# Nanobody substitutions against PqqD

The target is coenzyme PQQ synthesis protein D (PqqD) from Streptomyces: MAFRLHRHVTAVTTDTGMVILDERTGGYFELNGTGSATLTALLNGASQEEAVHRLTAGTDATPAQAAADVNAFLADLARRGLGSLA

The starting nanobody, numbered sequentially along its chain: QVQLVESGGGLVQAGGSLRLACIASGRSISIKVIAWFRQAPGKEREFVAAIVATGYLMYYGESVKGRFTISRDNAKNTVYLQMNRLKPEDTAVYFCAATSEDIDPLDDPEEYLFWGQGTQVTVSS

Predicted structure:
């Protein structure tokens, strides 16, 4: 399963993370560095398991907590109309 | 049973910066969204910024984008609002708000269940 941004959504990597613009609504969102890295990995075809592994590296987060965070993150993006699982 | 306490308000010169903090106590583990709203005298409450519980995704009001940054300290139950390049128009009481529901839109104050008492920010020219 791959995650994809919708065609009206523009994402631009920045030094501190990522800016996401919804060109239909004018909505302006930001991702922090962790969110940016996670989304970039998923857009490049990483599995959710790979994203969980990256989130737990160098942190005290458990794999279960990281999986919940990735799921919540993807659900938030989908809820905002920014992307979907394909 | 969630109490939100704001701090960091005060008087600052135009062009200056302030950092507000919102500390949640007695909190439910299901808090999903935390946001800042502001209200100037005689005006409607205005959305400022929101951060989802994971801390990864932030959303900003039109009047503050590029100037304000919302963030969360995962080690503490604290959400911050960094306000840069302040203008007299930013003068208001700033409220922290939270909800345990996945809400859409993020900028509707009626979607938020818990509210702090507010902290005054005054920007002088």

All structures and outcomes here are computed predictions, and none has been checked by experiment.

## Step 1

What does arginine do in place of the nanobody's Gly55, a CDR2 residue whose backbone hydrogen-bonds to target Asn32?

The variant is predicted to bind worse, so the starting sequence remains the working design. No reliable pose emerges, perhaps because this spot cannot accommodate a long side chain.

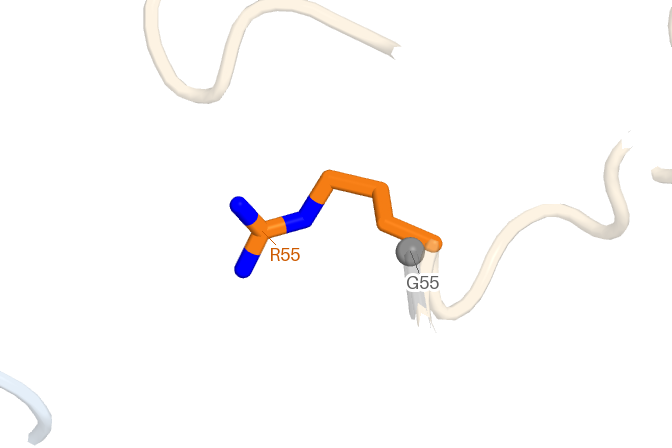
Arginine in place of Gly55, with no target residue near enough to draw; close-ups show old side chains gray, new ones orange and target residues blue. The close-ups each come from a single predicted structure, whose polar contacts are dashed; the discussion ignores those that don't recur across predictions.

## Step 2

CDR2's Leu57 rests against target Phe29, Leu31 and Leu77. How does tyrosine fare in its place?

By the model, binding is less likely, and leucine stays. The pose becomes uncertain; a larger, hydroxyl-bearing ring may fit this hydrophobic patch poorly.

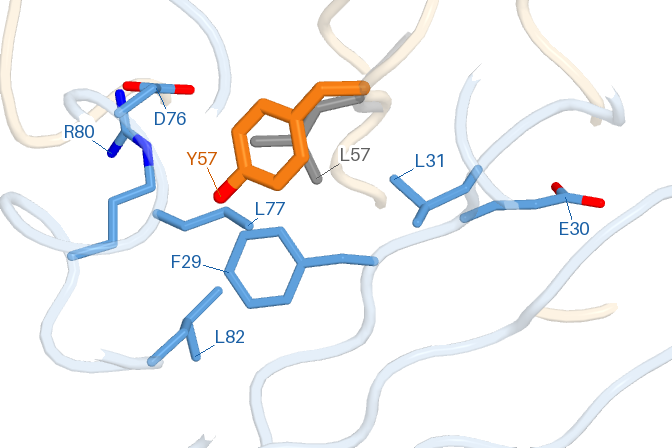
Tyrosine in place of Leu57, with target Phe29, Leu31 and Leu77.

## Step 3

CDR3's Asp102 packs against and forms a salt bridge with target Arg79, close to the like-charged Asp76. What follows from glutamate in its place?

This variant is predicted to bind better and becomes the working design. The contacts are unchanged, so they do not explain the gain, though extra length may let the carboxylate settle more comfortably.

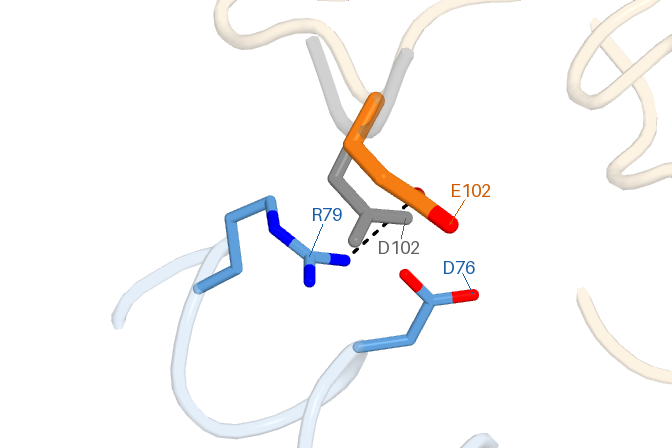
Glutamate in place of Asp102, with target Asp76 and Arg79.

## Step 4

What about methionine in place of CDR2's Val52, which only grazes target Asp76?

The design is predicted to bind far better, and the substitution is kept. Met52 packs against Asp76, while the nanobody's Leu57 gains contacts with target Asp76 and Leu77. The longer, flexible chain probably fills a gap beside the helix.

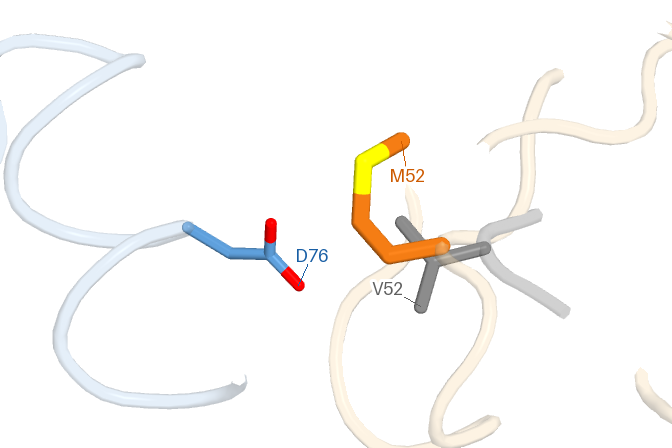
Methionine in place of Val52, with target Asp76.

## Step 5

CDR3's Pro105 has no lasting contact with the target. Does histidine in its place matter?

The variant is more likely to bind, by the model, and is carried forward. His105 makes no lasting contact either, but its neighbors do. Ile103 gains a backbone hydrogen bond to target Arg79, and Asp104 gains a salt bridge to Arg79 and a backbone hydrogen bond to target Arg80. Removing proline's constraint may let the loop adjust.

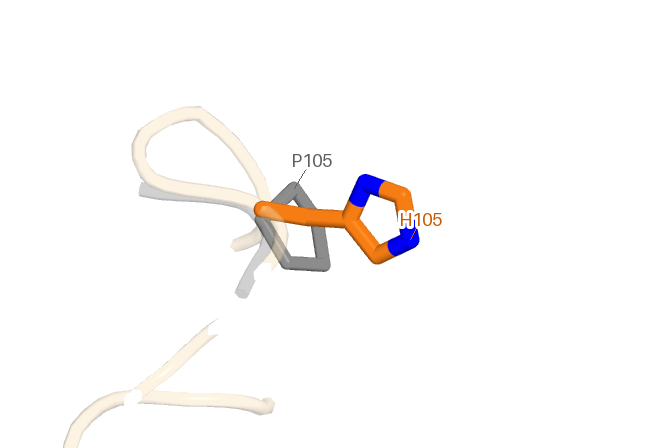
Histidine in place of Pro105, with no target residue near enough to draw.

## Step 6

CDR2's Tyr56 shares a backbone hydrogen bond with target Asn32 and lies against Thr34, Gly35, Asp69 and Phe73. How does glutamine do in its place?

It is predicted to bind far worse and is dropped. Gln56 keeps the backbone bond and touches target Asn32, Gly35 and Phe73, but loses Thr34 and Asp69. A polar amide probably covers this partly hydrophobic surface poorly.

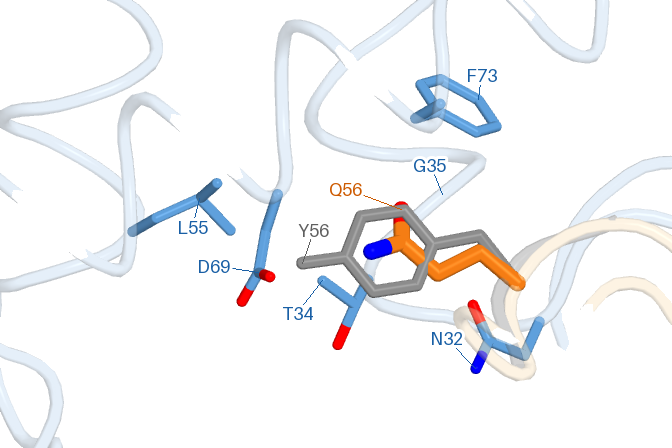
Glutamine in place of Tyr56, with target Asn32, Thr34, Gly35, Asp69 and Phe73.

## Step 7

What comes of tyrosine in place of CDR3's Ile103, which makes backbone hydrogen bonds with target Arg79 and Arg80?

The variant is less likely to bind, by the model, so isoleucine stays. Only the bond to Arg80 survives, suggesting that the bulky ring shifts the loop.

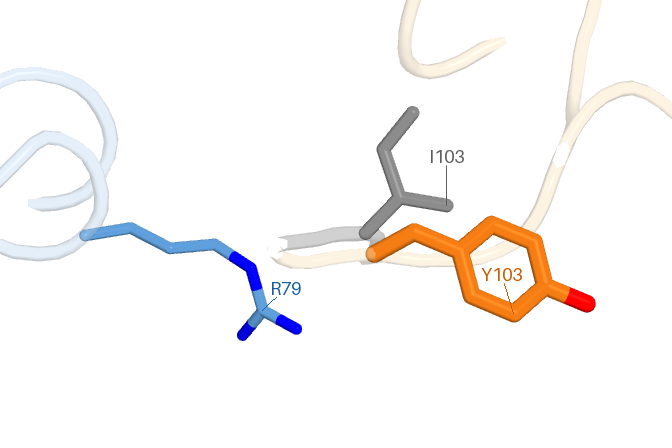
Tyrosine in place of Ile103, with target Arg79.

## Step 8

CDR3's Leu113 makes no persistent target contact. What is the effect of serine in its place?

The design is predicted to bind about as well as before, and leucine is retained. Serine makes no persistent contact either, so the position probably matters little to the interface.

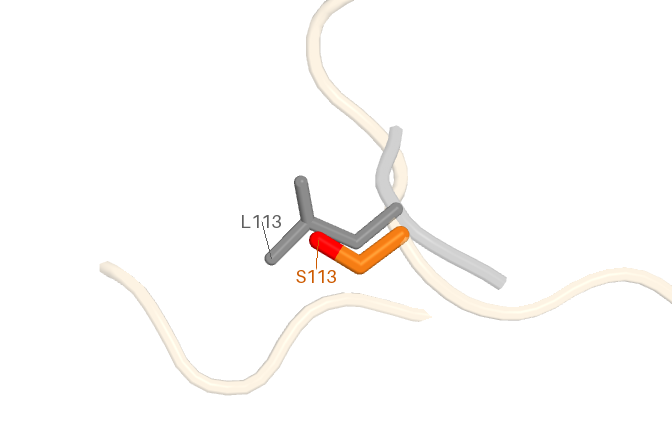
Serine in place of Leu113, with no target residue near enough to draw.

## Step 9

How does asparagine fare in place of the nanobody's Gly55, with its backbone hydrogen bond to target Asn32?

By the model, the variant is far less likely to bind, and glycine stays. The bond persists, so contacts do not account for the drop. Since arginine also scored lower, the loop may need a backbone shape that glycine adopts most easily.

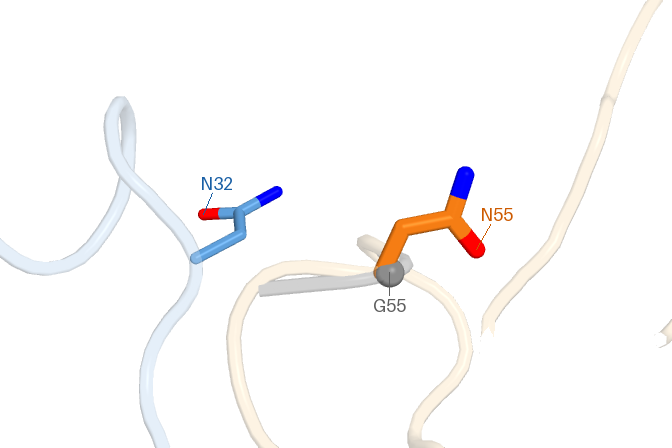
Asparagine in place of Gly55, with target Asn32.

## Step 10

CDR2's Met58 pairs backbones with target Glu30 and packs against Glu30, Leu31 and Asn32. What happens with leucine in its place?

This version is predicted to bind worse and is set aside. Leu58 keeps only the Glu30 contacts. Although the nanobody's Thr54 gains target Asp69, its Tyr59 loses target Gly27, and its Tyr60 loses both packing and a backbone bond with target Tyr28. A shorter, branched side chain seems to loosen the pairing along this strand.

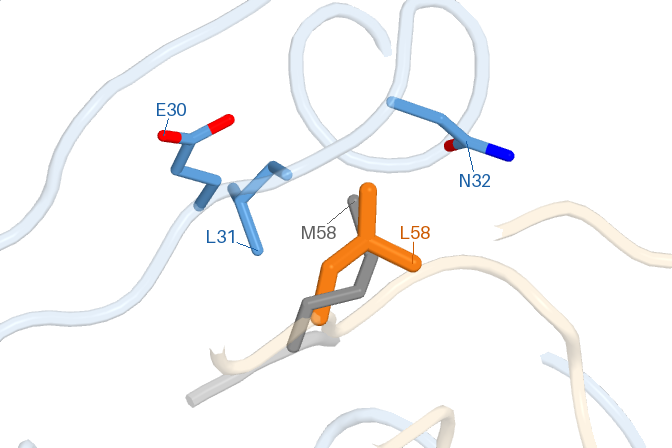
Leucine in place of Met58, with target Glu30, Leu31 and Asn32.

## Step 11

The nanobody's Leu57 touches target Phe29, Leu31, Asp76 and Leu77, and its Met58 lies along target residues 30 to 32. What does aspartate in place of each do?

The pair is predicted to bind far worse and is discarded. No dependable pose is found. Charges against a hydrophobic patch, near the target's acidic Glu30 and Asp76, are plausibly costly, though the two effects cannot be separated.

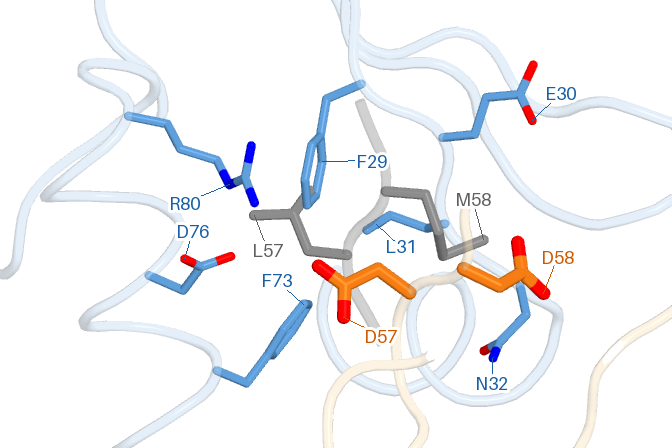
Aspartates in place of Leu57 and Met58, with target Phe29, Glu30, Leu31 and Asp76.

## Step 12

CDR2's Thr54 brushes target Asp69, Ala72, Phe73 and Asp76, while Met58 contacts target residues 30 to 32. What about lysine in place of Thr54 with tyrosine in place of Met58?

Binding is far less likely, by the model, and neither is kept. Lys54 forms a salt bridge with target Asp69, but Tyr58 loses target Leu31 and the nanobody's Tyr56 loses target Gly35. Poorer packing may outweigh the new charge pair; either substitution could be responsible.

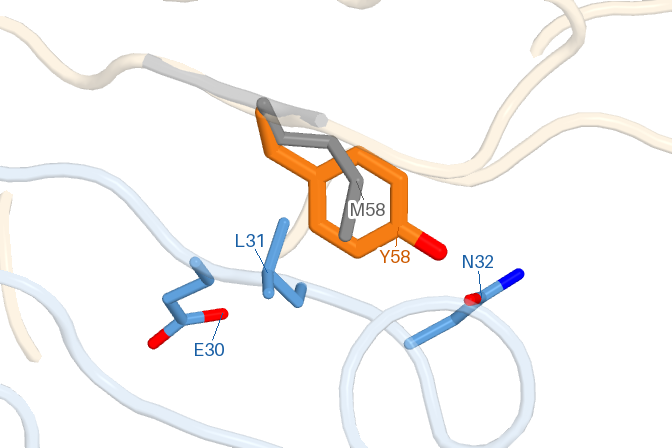
Tyrosine in place of Met58, with target Glu30, Leu31 and Asn32.

## Step 13

The nanobody's Tyr56 covers target Thr34, Gly35, Asp69 and Phe73, and Leu57 sits on the patch around target Phe29. How does isoleucine in place of Tyr56 fare with histidine in place of Leu57?

The variant is predicted to bind far worse, leaving the working design unchanged. It has no trustworthy pose. A polar ring on the hydrophobic patch is one possible cause, but isoleucine's share is unknown.

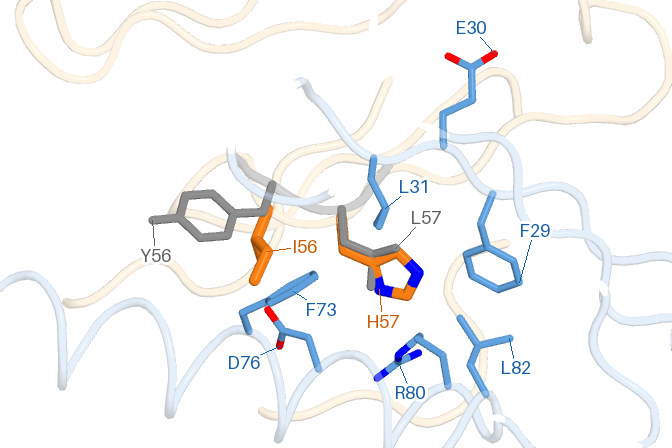
Isoleucine in place of Tyr56 and histidine in place of Leu57, overlaid on the earlier pose, with target Phe29, Leu31 and Phe73.

## Step 14

With those same contacts at stake, what follows from leucine in place of Tyr56 and tyrosine in place of Leu57?

By the model, this pair is far less likely to bind, and it is dropped. The pose is again unresolved. Tyr57 alone was unfavorable in step 2, so it probably contributes; Leu56 cannot be judged separately.

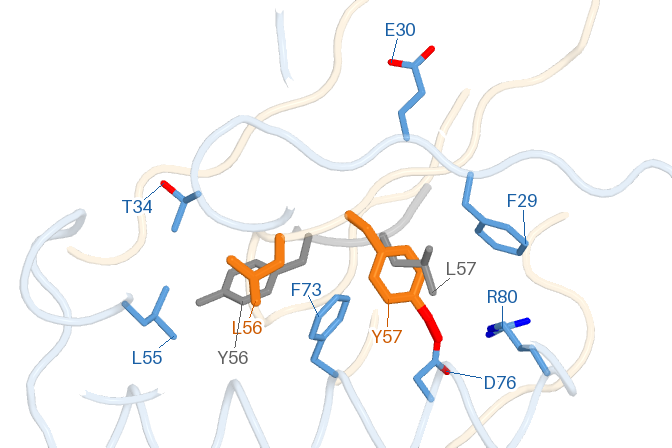
Leucine in place of Tyr56 and tyrosine in place of Leu57, with target Phe29, Thr34 and Phe73.

## Step 15

CDR1's Ser28 has no lasting target contact, while Tyr56 bonds to target Asn32 and covers Thr34, Gly35, Asp69 and Phe73. What about threonine in place of Ser28 with methionine in place of Tyr56?

The combination is predicted to bind better and becomes the working design. Thr28 makes no lasting contact. Met56 keeps the backbone bond and packs against target Asn32, Thr34, Gly35 and Phe73, giving up Asp69. Unlike glutamine, it is nonpolar and retains Thr34, which may help, but neither substitution can be credited alone.

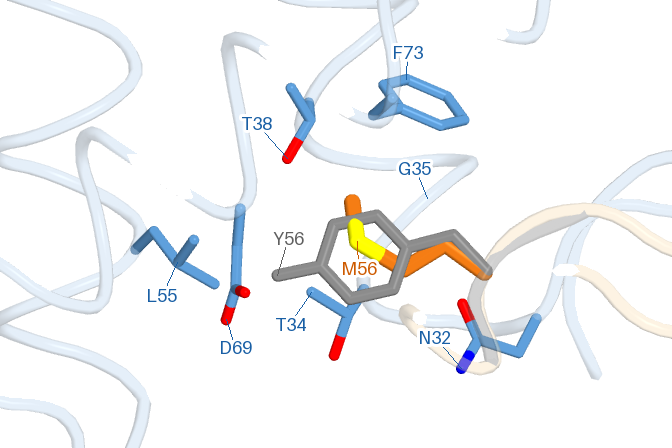
Methionine in place of Tyr56, with target Asn32, Thr34, Gly35 and Phe73.

## Step 16

The nanobody's Glu102 now lies near the like-charged target Asp76, without a steady salt bridge. What does tyrosine do in its place?

The design is predicted to bind far worse, so glutamate stays. Tyr102 packs against target Arg79, and the nanobody's Met56 and Tyr59 gain target Asp69 and Tyr28, respectively. These added contacts leave the drop unexplained; negative charge near the target's arginines may matter even without a fixed pairing.

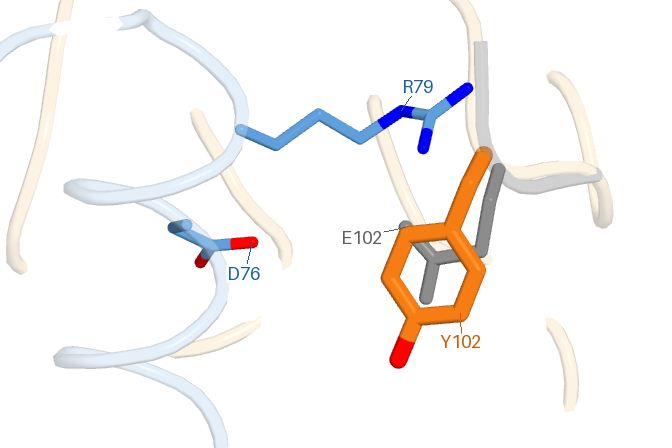
Tyrosine in place of Glu102, with target Asp76 and Arg79.

## Step 17

CDR3's Leu106 leans on target Arg80. How does isoleucine do in its place?

The variant is less likely to bind, by the model, and leucine stays. Ile106 still touches Arg80, and the nanobody's Met56 gains target Asp69, so the contacts offer no clear cause. Branching nearer the backbone may suit the loop less well.

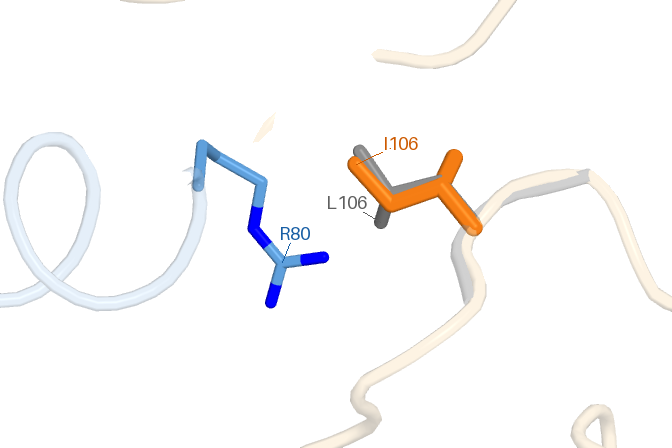
Isoleucine in place of Leu106, with target Arg80.

## What this target wants from a binder

The best design comes from step 15: QVQLVESGGGLVQAGGSLRLACIASGRTISIKVIAWFRQAPGKEREFVAAIMATGMLMYYGESVKGRFTISRDNAKNTVYLQMNRLKPEDTAVYFCAATSEEIDHLDDPEEYLFWGQGTQVTVSS

It carries Thr28, Met52, Met56, Glu102 and His105. It is predicted to bind far better than the starting nanobody, with a confidently modelled interface.

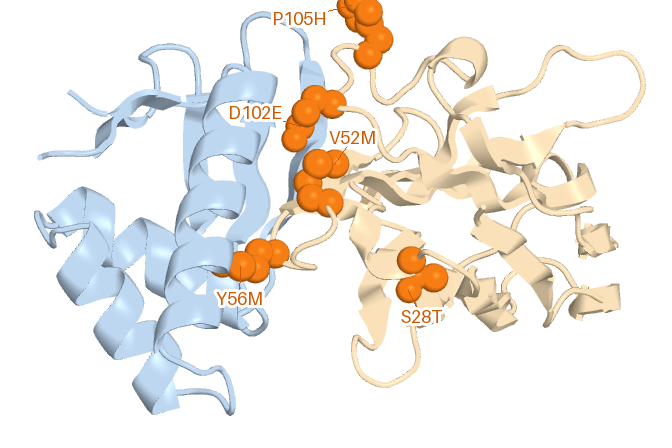
The final complex, with the target pale blue, the nanobody pale orange and the side chains that differ from the start as orange spheres.

The predictions favor a binder that pairs with the target's strand and packs against the adjacent helix. Nanobody positions 56, 58 and 60 make backbone bonds to target Asn32, Glu30 and Tyr28. Preferred side chains are glycine at 55, leucine at 57 for the hydrophobic patch, and flexible methionine at 52 and 58. Methionine also suits 56, though it was tried only with Thr28.

In CDR3, facing target Arg79 and Arg80, the predictions favor glutamate at 102, isoleucine at 103, histidine over proline at 105 and leucine at 106, with Asp104 supplying a salt bridge.

They argue against side chains at 55, glutamine at 56, rings or charge at 57, leucine at 58, and tyrosine at 102 or 103. An added contact or salt bridge does not by itself ensure better predicted binding.